# Designing a minibinder against PqqD

Coenzyme PQQ synthesis protein D (PqqD) is a small bacterial chaperone that holds the peptide precursor of the cofactor pyrroloquinoline quinone. The site addressed here covered its β-strands, the loops between them and an adjoining helical surface. A 91-residue minibinder was modelled with its N-terminal loop against the target's helices, a short strand paired with a target strand, and its third and fourth helices across the sheet.

Target sequence: METTGAEFRLRPDVSMAETDYGLVLLDGRNGEYWQLNDTAAQIVQRLLDGHSPDEVVRFLVSEYEVTSADAERDVAELVAGMLESGMVTR

Starting binder sequence: KPIYRKNAERVKAEEAADEEEVEEIIEEALKELGDLEDYLNSLSDEDRRMFYIVFGLIIANYYKAGVEPDEKLFRTIMDLVADLIEERNAQ

Computed backbone of the complex, before any changes:
């Protein structure tokens, strides 16, 4: 699944903190948070840095023992979840 | 190649917080963070309760994941939750 040209941006009132264990995103409107392990954090941070989902999938396949299909599914699920939560915008 | 294990959990602040567990977590954080007590005392009762709930839930989830928080983690999460409270008060 490809997302063409879209940039993901955190909503201005979402706070982000890197930990030794991954990433925490905290929604300032409602106090919801995401707790991401290191692998999920790399997906999100690369998308926020402007990499396309396809680039992230290639990164995952190159760095981990994972199939392209599984990596595609996980990236798509994270993108959909972040959009659904309202923490990111295009 | 490292083992691939992606994990991302979304948690709502309204989820049941074990008050006793949260108090234990705050007591441990107070031992590690020299500025936490003064910060908590500066908050309204409502904001302090929000801090306890959100900070406590995040730290408790680290414990459940097998991570024992150290000073660095406590400080990172304290700063994160403090930013949330400050942004809410600026509205």

All structures and effects described here were computed, and none was confirmed by experiment. Each design made one edit to the incumbent, meaning the best design up to that point, and was compared with it. Edits always refer to binder positions.

## Helix 4 and the paired strand

The first edit was L80Q, in the binder's helix 4, where Leu80 lay against Ser15, Met16, Ala17, Val24 and Leu26 of the target's sheet. The predicted effect was large and negative. The variant could not be placed on the target with confidence, so no contacts could be assigned to the glutamine. A polar amide was probably a poor substitute for leucine on this largely nonpolar patch.

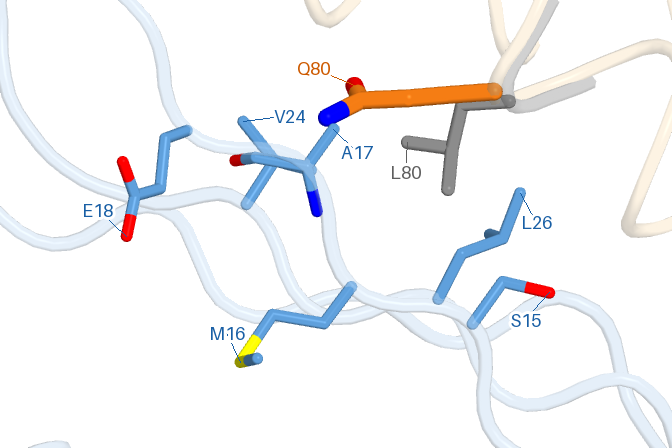
L80Q laid onto the earlier design's pose, with the old side chain in gray, the new one in orange and target residues, including Ala17, Val24 and Leu26, in blue. Dashes in these pictures mark polar contacts in a single prediction; the text counts only contacts that most of the models share.

K12N changed the end of the binder's strand, where Lys12 rested against target Glu32. The calculation showed no real preference, and the starting design remained the incumbent. Asparagine touched the same glutamate, which suggested that a positive charge here added little despite the acidic neighbor.

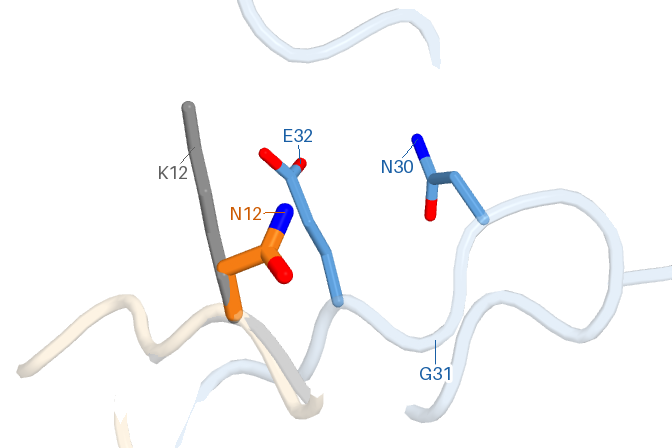
K12N beside target Asn30, Gly31 and Glu32.

In helix 4, K72Y replaced a lysine that lay against Asp20 in a target loop and formed a salt bridge with it. This design was disfavored by the calculation. No reliable pose emerged for it, leaving the cause uncertain. The edit removed a charge and introduced a bulky ring at once, so the result could not be attributed to the salt bridge alone.

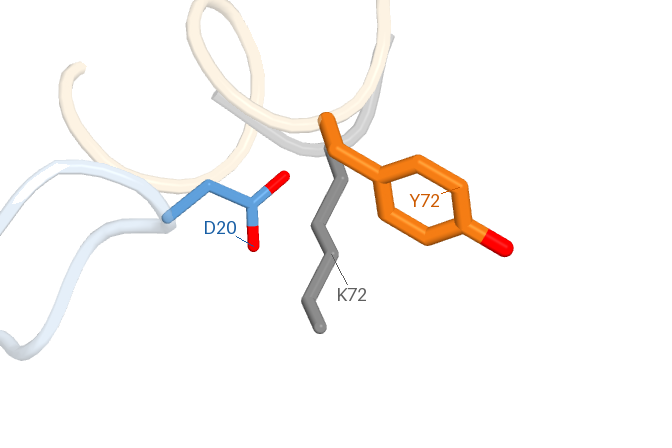
K72Y beside target Asp20.

## The N-terminal loop and the target's helices

K6V altered the binder's N-terminal loop, where Lys6 contacted Ala40, Asp74 and Leu78 on the target's helices. The predicted effect was positive, and this design became the incumbent. Valine kept Ala40 and Asp74, gave up Leu78 and reached target Thr39 and Ile43. A compact, branched hydrocarbon probably suited this partly nonpolar surface better than a long, charged side chain. The gain came despite the loss of hydrogen bonds from binder Lys1 and Pro2 to the backbone of target Val61 and Glu65, respectively.

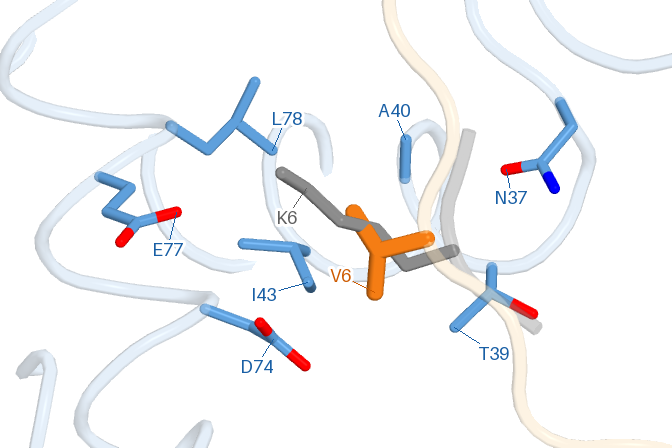
K6V among target residues including Thr39, Ala40, Ile43, Asp74 and Leu78.

## Helix 3 and target Tyr33

With K6V carried forward, I58R put an arginine in helix 3, where Ile58 had leaned on target Tyr33. The calculation strongly disfavored it. The binder shifted, and the arginine lay along the target from Gly28 to Gly31, hydrogen bonding to the backbone of Gly28 and Arg29. Binder Asn61 and Tyr62 also found new partners, but Val54 lost target Leu26 and Leu57 lost its hold on target Tyr33. The added contacts apparently could not make up for unseating the helix.

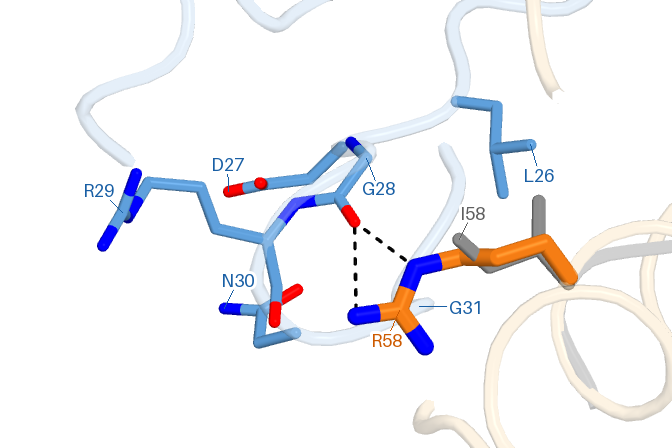
I58R with the old binder laid onto the new pose, alongside target Leu26 through Gly31.

The neighboring binder residue, Leu57, touched target Tyr33 and hydrogen bonded to it through the backbone. Changing it by L57F had a negative predicted effect. Phenylalanine only grazed Tyr33, and although binder Ile58 gained contact with target Leu26, binder Tyr62 lost target Val24. The larger, rigid ring may have kept this part of the helix from settling against the tyrosine.

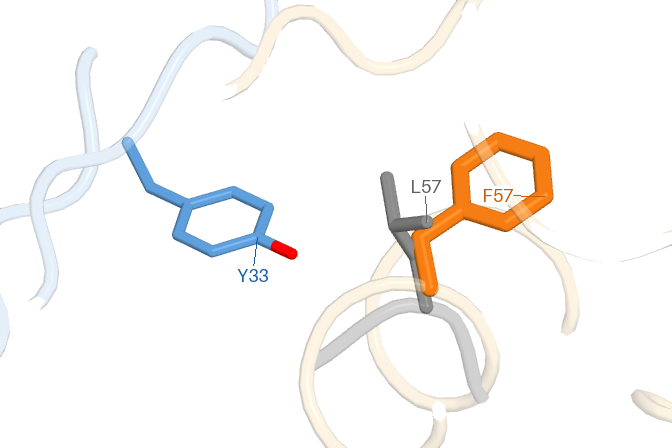
L57F beside target Tyr33.

I58A shortened the binder isoleucine that sat against target Tyr33 to a single methyl group. The predicted effect was strongly negative. Alanine still touched Tyr33, while binder Asn61 gained a hydrogen bond to target Gln35 and binder Tyr62 parted from target Val24. Taken with the arginine result, this suggested that position 58 needed a substantial nonpolar side chain, and that merely reaching the tyrosine was not enough.

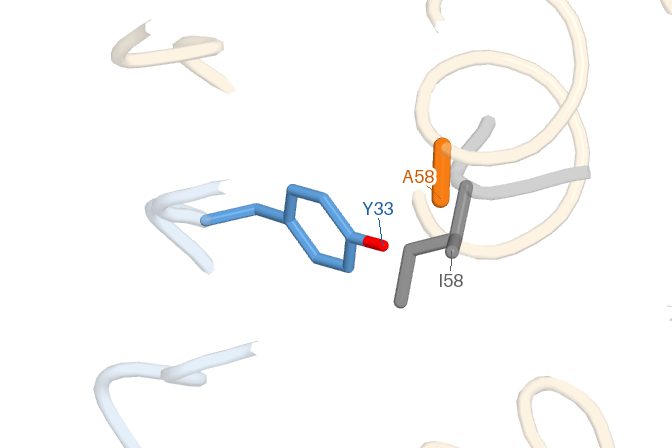
I58A beside target Tyr33.

About one helical turn along, N61L replaced the binder asparagine that hydrogen bonded to target Tyr33. This design was heavily disfavored by the calculation. Leucine lay against target Tyr33 and Gln35, but its side chain could hydrogen bond to neither. Covering a hydroxyl and an amide without offering them a polar partner was the likely cost.

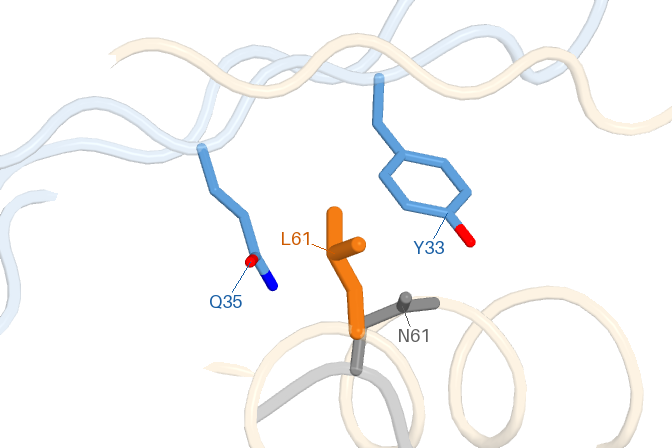
N61L with target Tyr33 and Gln35.

## The loops around the target's sheet

N7F edited the residue just before the binder's strand, where Asn7 rested on target Asn37 and used its own backbone to hydrogen bond with it. The predicted effect was negative. Phenylalanine preserved all of those interactions, so the contacts did not explain the result. One possibility was that a large aromatic group fitted poorly at this junction of loop and strand.

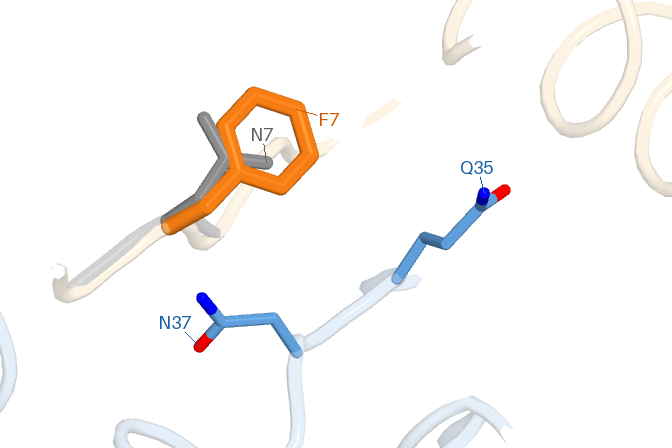
N7F near target Gln35 and Asn37.

K72A trimmed away the helix 4 lysine that formed the salt bridge with target Asp20. The calculation disfavored the edit. Alanine made no consistent contact with the target, although far away binder Lys1 regained its hydrogen bond to the backbone of target Val61. Losing the charge pair may have mattered in this incumbent, but so might the change in side-chain size and shape.

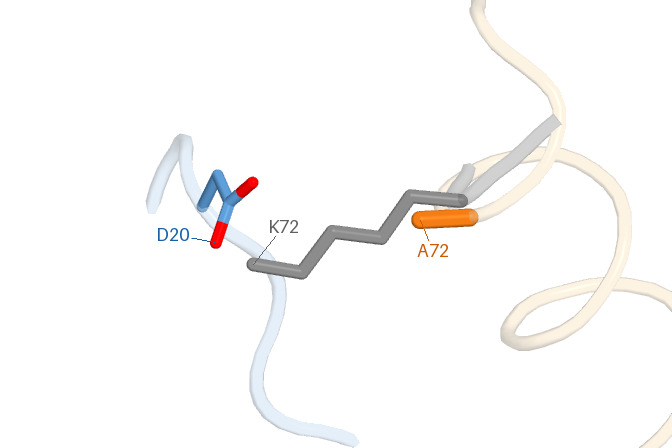
K72A beside target Asp20.

Farther along helix 4, L84A shortened a leucine that touched target Leu26 and the loop residue Gly28. This design was favored by the calculation, making K6V+L84A the incumbent. Alanine retained Leu26, and its backbone hydrogen bonded to target Ser15. Elsewhere, binder Met50 reached target Gly28, binder Asn61 moved its hydrogen bond from target Tyr33 to Gln35, and binder Tyr62 lost target Val24. These scattered changes suggested that removing bulk let both helices settle differently on the sheet.

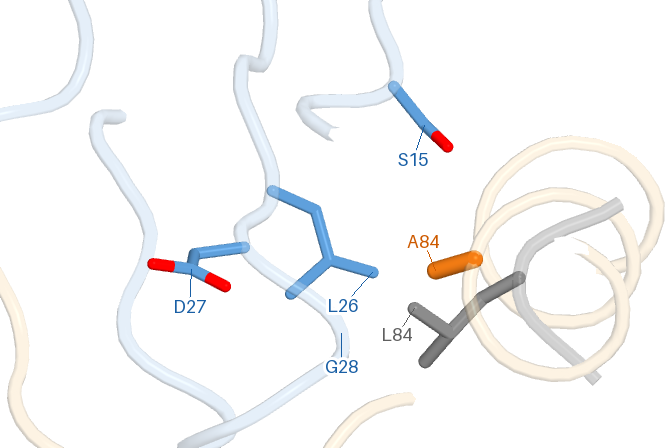
L84A with target Ser15, Leu26, Asp27 and Gly28.

R5A removed a long, charged side chain from the binder's N-terminal loop, where the backbone of Arg5 hydrogen bonded to target Asn37 and Thr39. The predicted effect was neutral, and the edit was not kept. Alanine made the same bonds, as would be expected if this position worked mainly through its backbone.

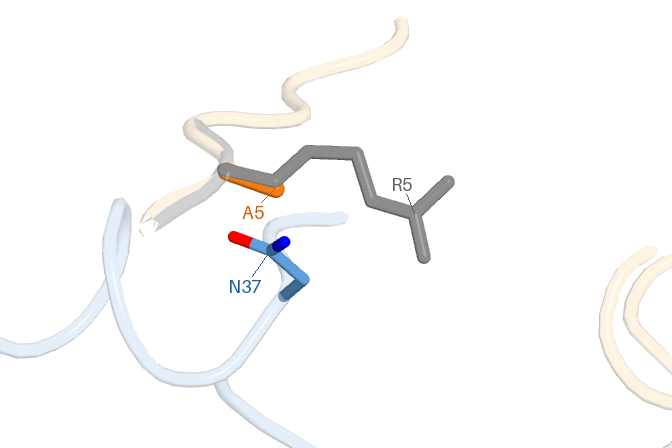
R5A beside target Asn37.

N7T placed a threonine where binder Asn7 touched target Asn37 and made backbone hydrogen bonds to it. The calculation put this design about level with the incumbent, so asparagine stayed. Threonine kept those interactions and added a side-chain hydrogen bond to Asn37, while binder Ala13 gained a backbone bond to target Gly31. The extra bonds may have brought little because polar groups must give up bonds with water to form them.

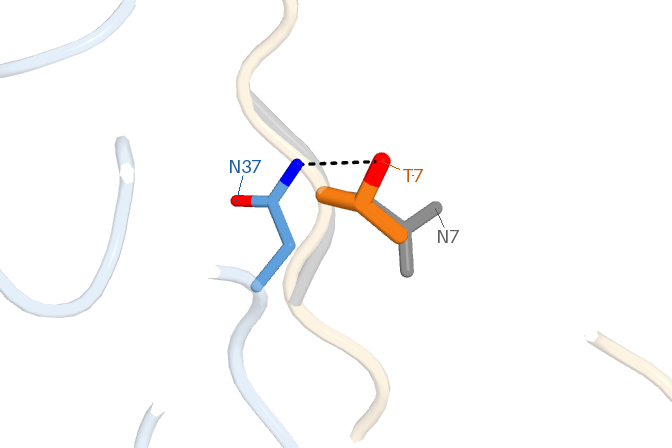
N7T beside target Asn37.

## The face and rim of the sheet

L57S put a small polar residue in helix 3, in place of the leucine that contacted target Tyr33 and bonded to it through the backbone. The predicted effect was positive, and K6V+L57S+L84A took over as the incumbent. Serine kept both interactions and added a hydrogen bond from its own hydroxyl to Tyr33. Binder Ala13 gained a backbone bond to target Gly31 and contact with Tyr33, binder Tyr62 recovered target Val24, and binder Arg88 left target Gly28. Set against the phenylalanine result, this suggested that a small hydrogen-bonding residue let helix and strand close more neatly around the tyrosine.

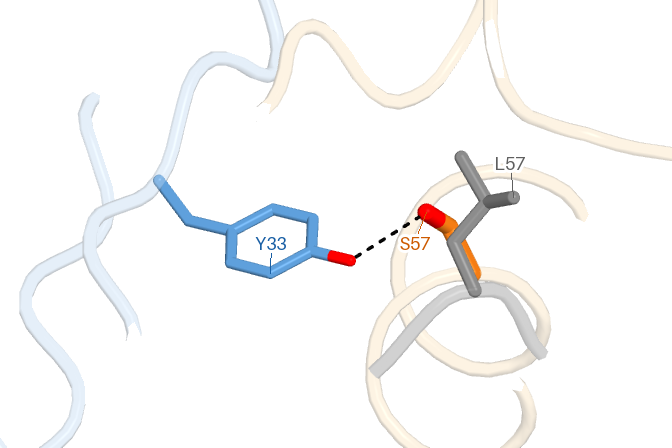
L57S beside target Tyr33.

K72V substituted valine for the binder lysine paired with target Asp20. The predicted effect was negligible, and lysine was retained. Valine had no lasting contact with the target, so the salt bridge appeared dispensable in this design. The contacts did not explain why valine was tolerated when alanine and tyrosine had not been. Either the side chain itself or the intervening L57S+L84A edits could have made the difference.

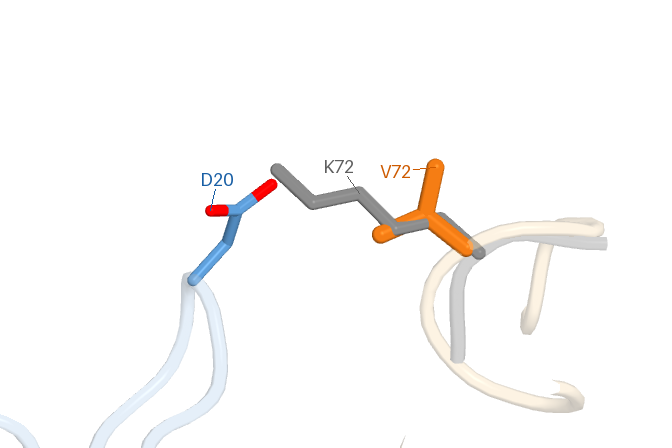
K72V beside target Asp20.

L80R introduced a charge where binder Leu80 covered target Ser15, Met16, Ala17, Val24 and Leu26. It was disfavored by the calculation. Arginine stayed against Met16 and Ala17 and made a backbone hydrogen bond to Ser15, but no longer touched Val24 or Leu26. Binder Ile58 picked up target Val24, while binder Val6 and Arg10 lost target Ile43 and Glu32, respectively. As with glutamine, the likely problem was a polar group on a patch better matched by hydrocarbon.

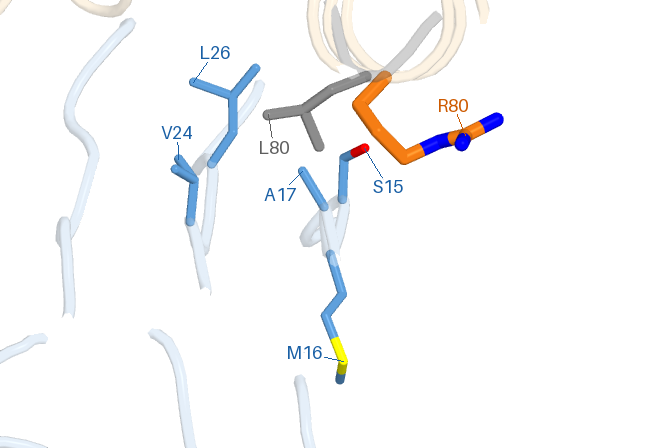
L80R with target Ser15, Met16, Ala17, Val24 and Leu26.

In the binder loop between helices 3 and 4, V67K replaced a valine resting on target Tyr21. The calculation was essentially indifferent, and the incumbent stood. Lysine also lay against Tyr21, plausibly using the hydrocarbon part of its side chain to stand in for valine. Binder Asp70 came close to the similarly charged target Asp20, with no evident net penalty.

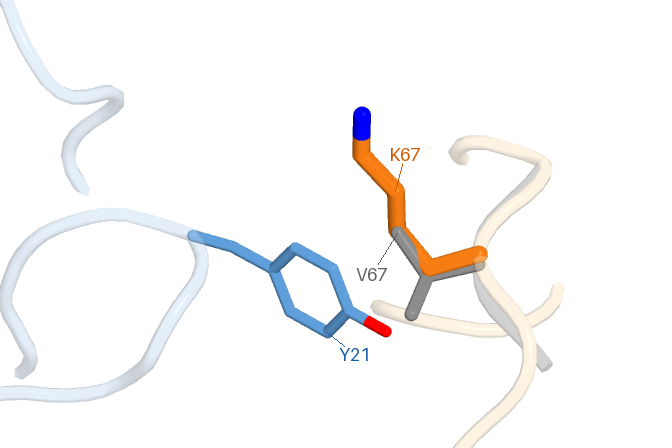
V67K beside target Tyr21.

E87R reversed a charge near the end of helix 4, where Glu87 touched Asp13 in a target loop. The predicted effect was about nil, and the edit was not carried forward. Arginine kept that contact and hydrogen bonded to target Ser15 and the backbone of target Pro12, while binder Asp83 also bonded to Ser15. These additions perhaps counted for little because they lay at the rim, where water competes for polar groups.

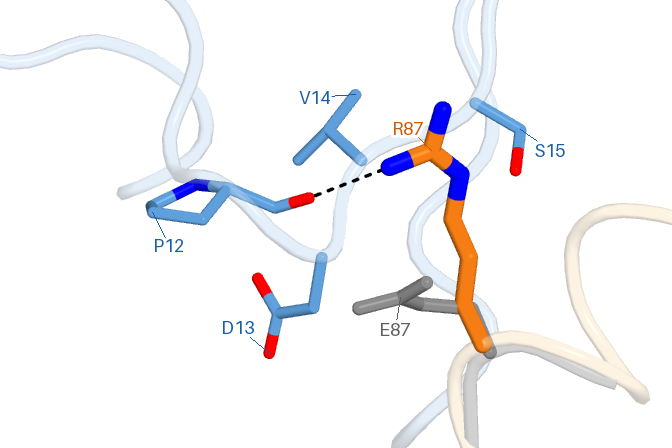
E87R with target Pro12, Asp13, Val14 and Ser15.

## The whole interface

The best design overall was K6V+L57S+L84A. The calculation strongly favored it over the starting design, and its interface was predicted with confidence.

Final binder sequence: KPIYRVNAERVKAEEAADEEEVEEIIEEALKELGDLEDYLNSLSDEDRRMFYIVFGSIIANYYKAGVEPDEKLFRTIMDLVADAIEERNAQ

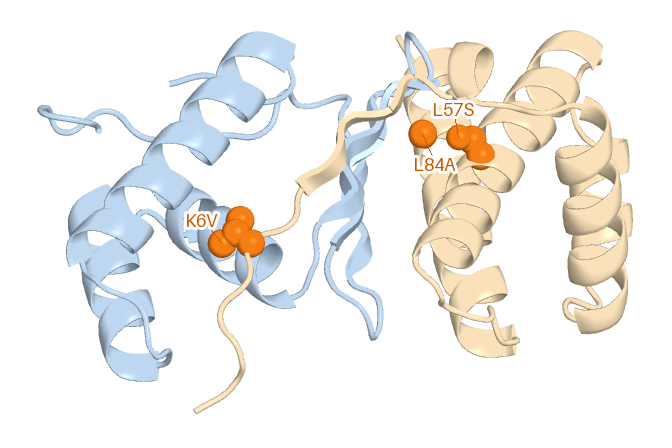
The whole final complex, with the target in pale blue, the binder in pale orange and the side chains changed by K6V+L57S+L84A as orange spheres.

The predictions favored a binder that extended the target's sheet, with the backbones of binder Asn7, Glu9, Val11 and Ala13 bonded to target Asn37, Gln35, Tyr33 and Gly31. Side chains along this stretch had some freedom, since alanine at position 5, threonine at 7 and asparagine at 12 were tolerated. Against the target's helices, a compact nonpolar residue was preferred at binder position 6. Binder Tyr4 on those helices and Tyr62 on the sheet also made broad contacts, though neither was edited.

Across the sheet, the predictions favored sizeable aliphatic side chains at binder position 58, against target Tyr33, and at position 80, over target Ala17, Val24 and Leu26. Beside these they favored smaller residues: a hydrogen-bonding serine at 57, a polar asparagine at 61 and alanine at 84. At the rim, adding positive charge at binder position 67 or 87 brought no predicted gain, and nothing tried at 72 surpassed lysine, although valine roughly matched it.

The choices to avoid, by these predictions, were polar or charged residues at binder position 80, a charged or very small residue at 58, leucine in place of the hydrogen-bonding residue at 61, alanine at 72, and aromatic rings at 7, 57 or 72.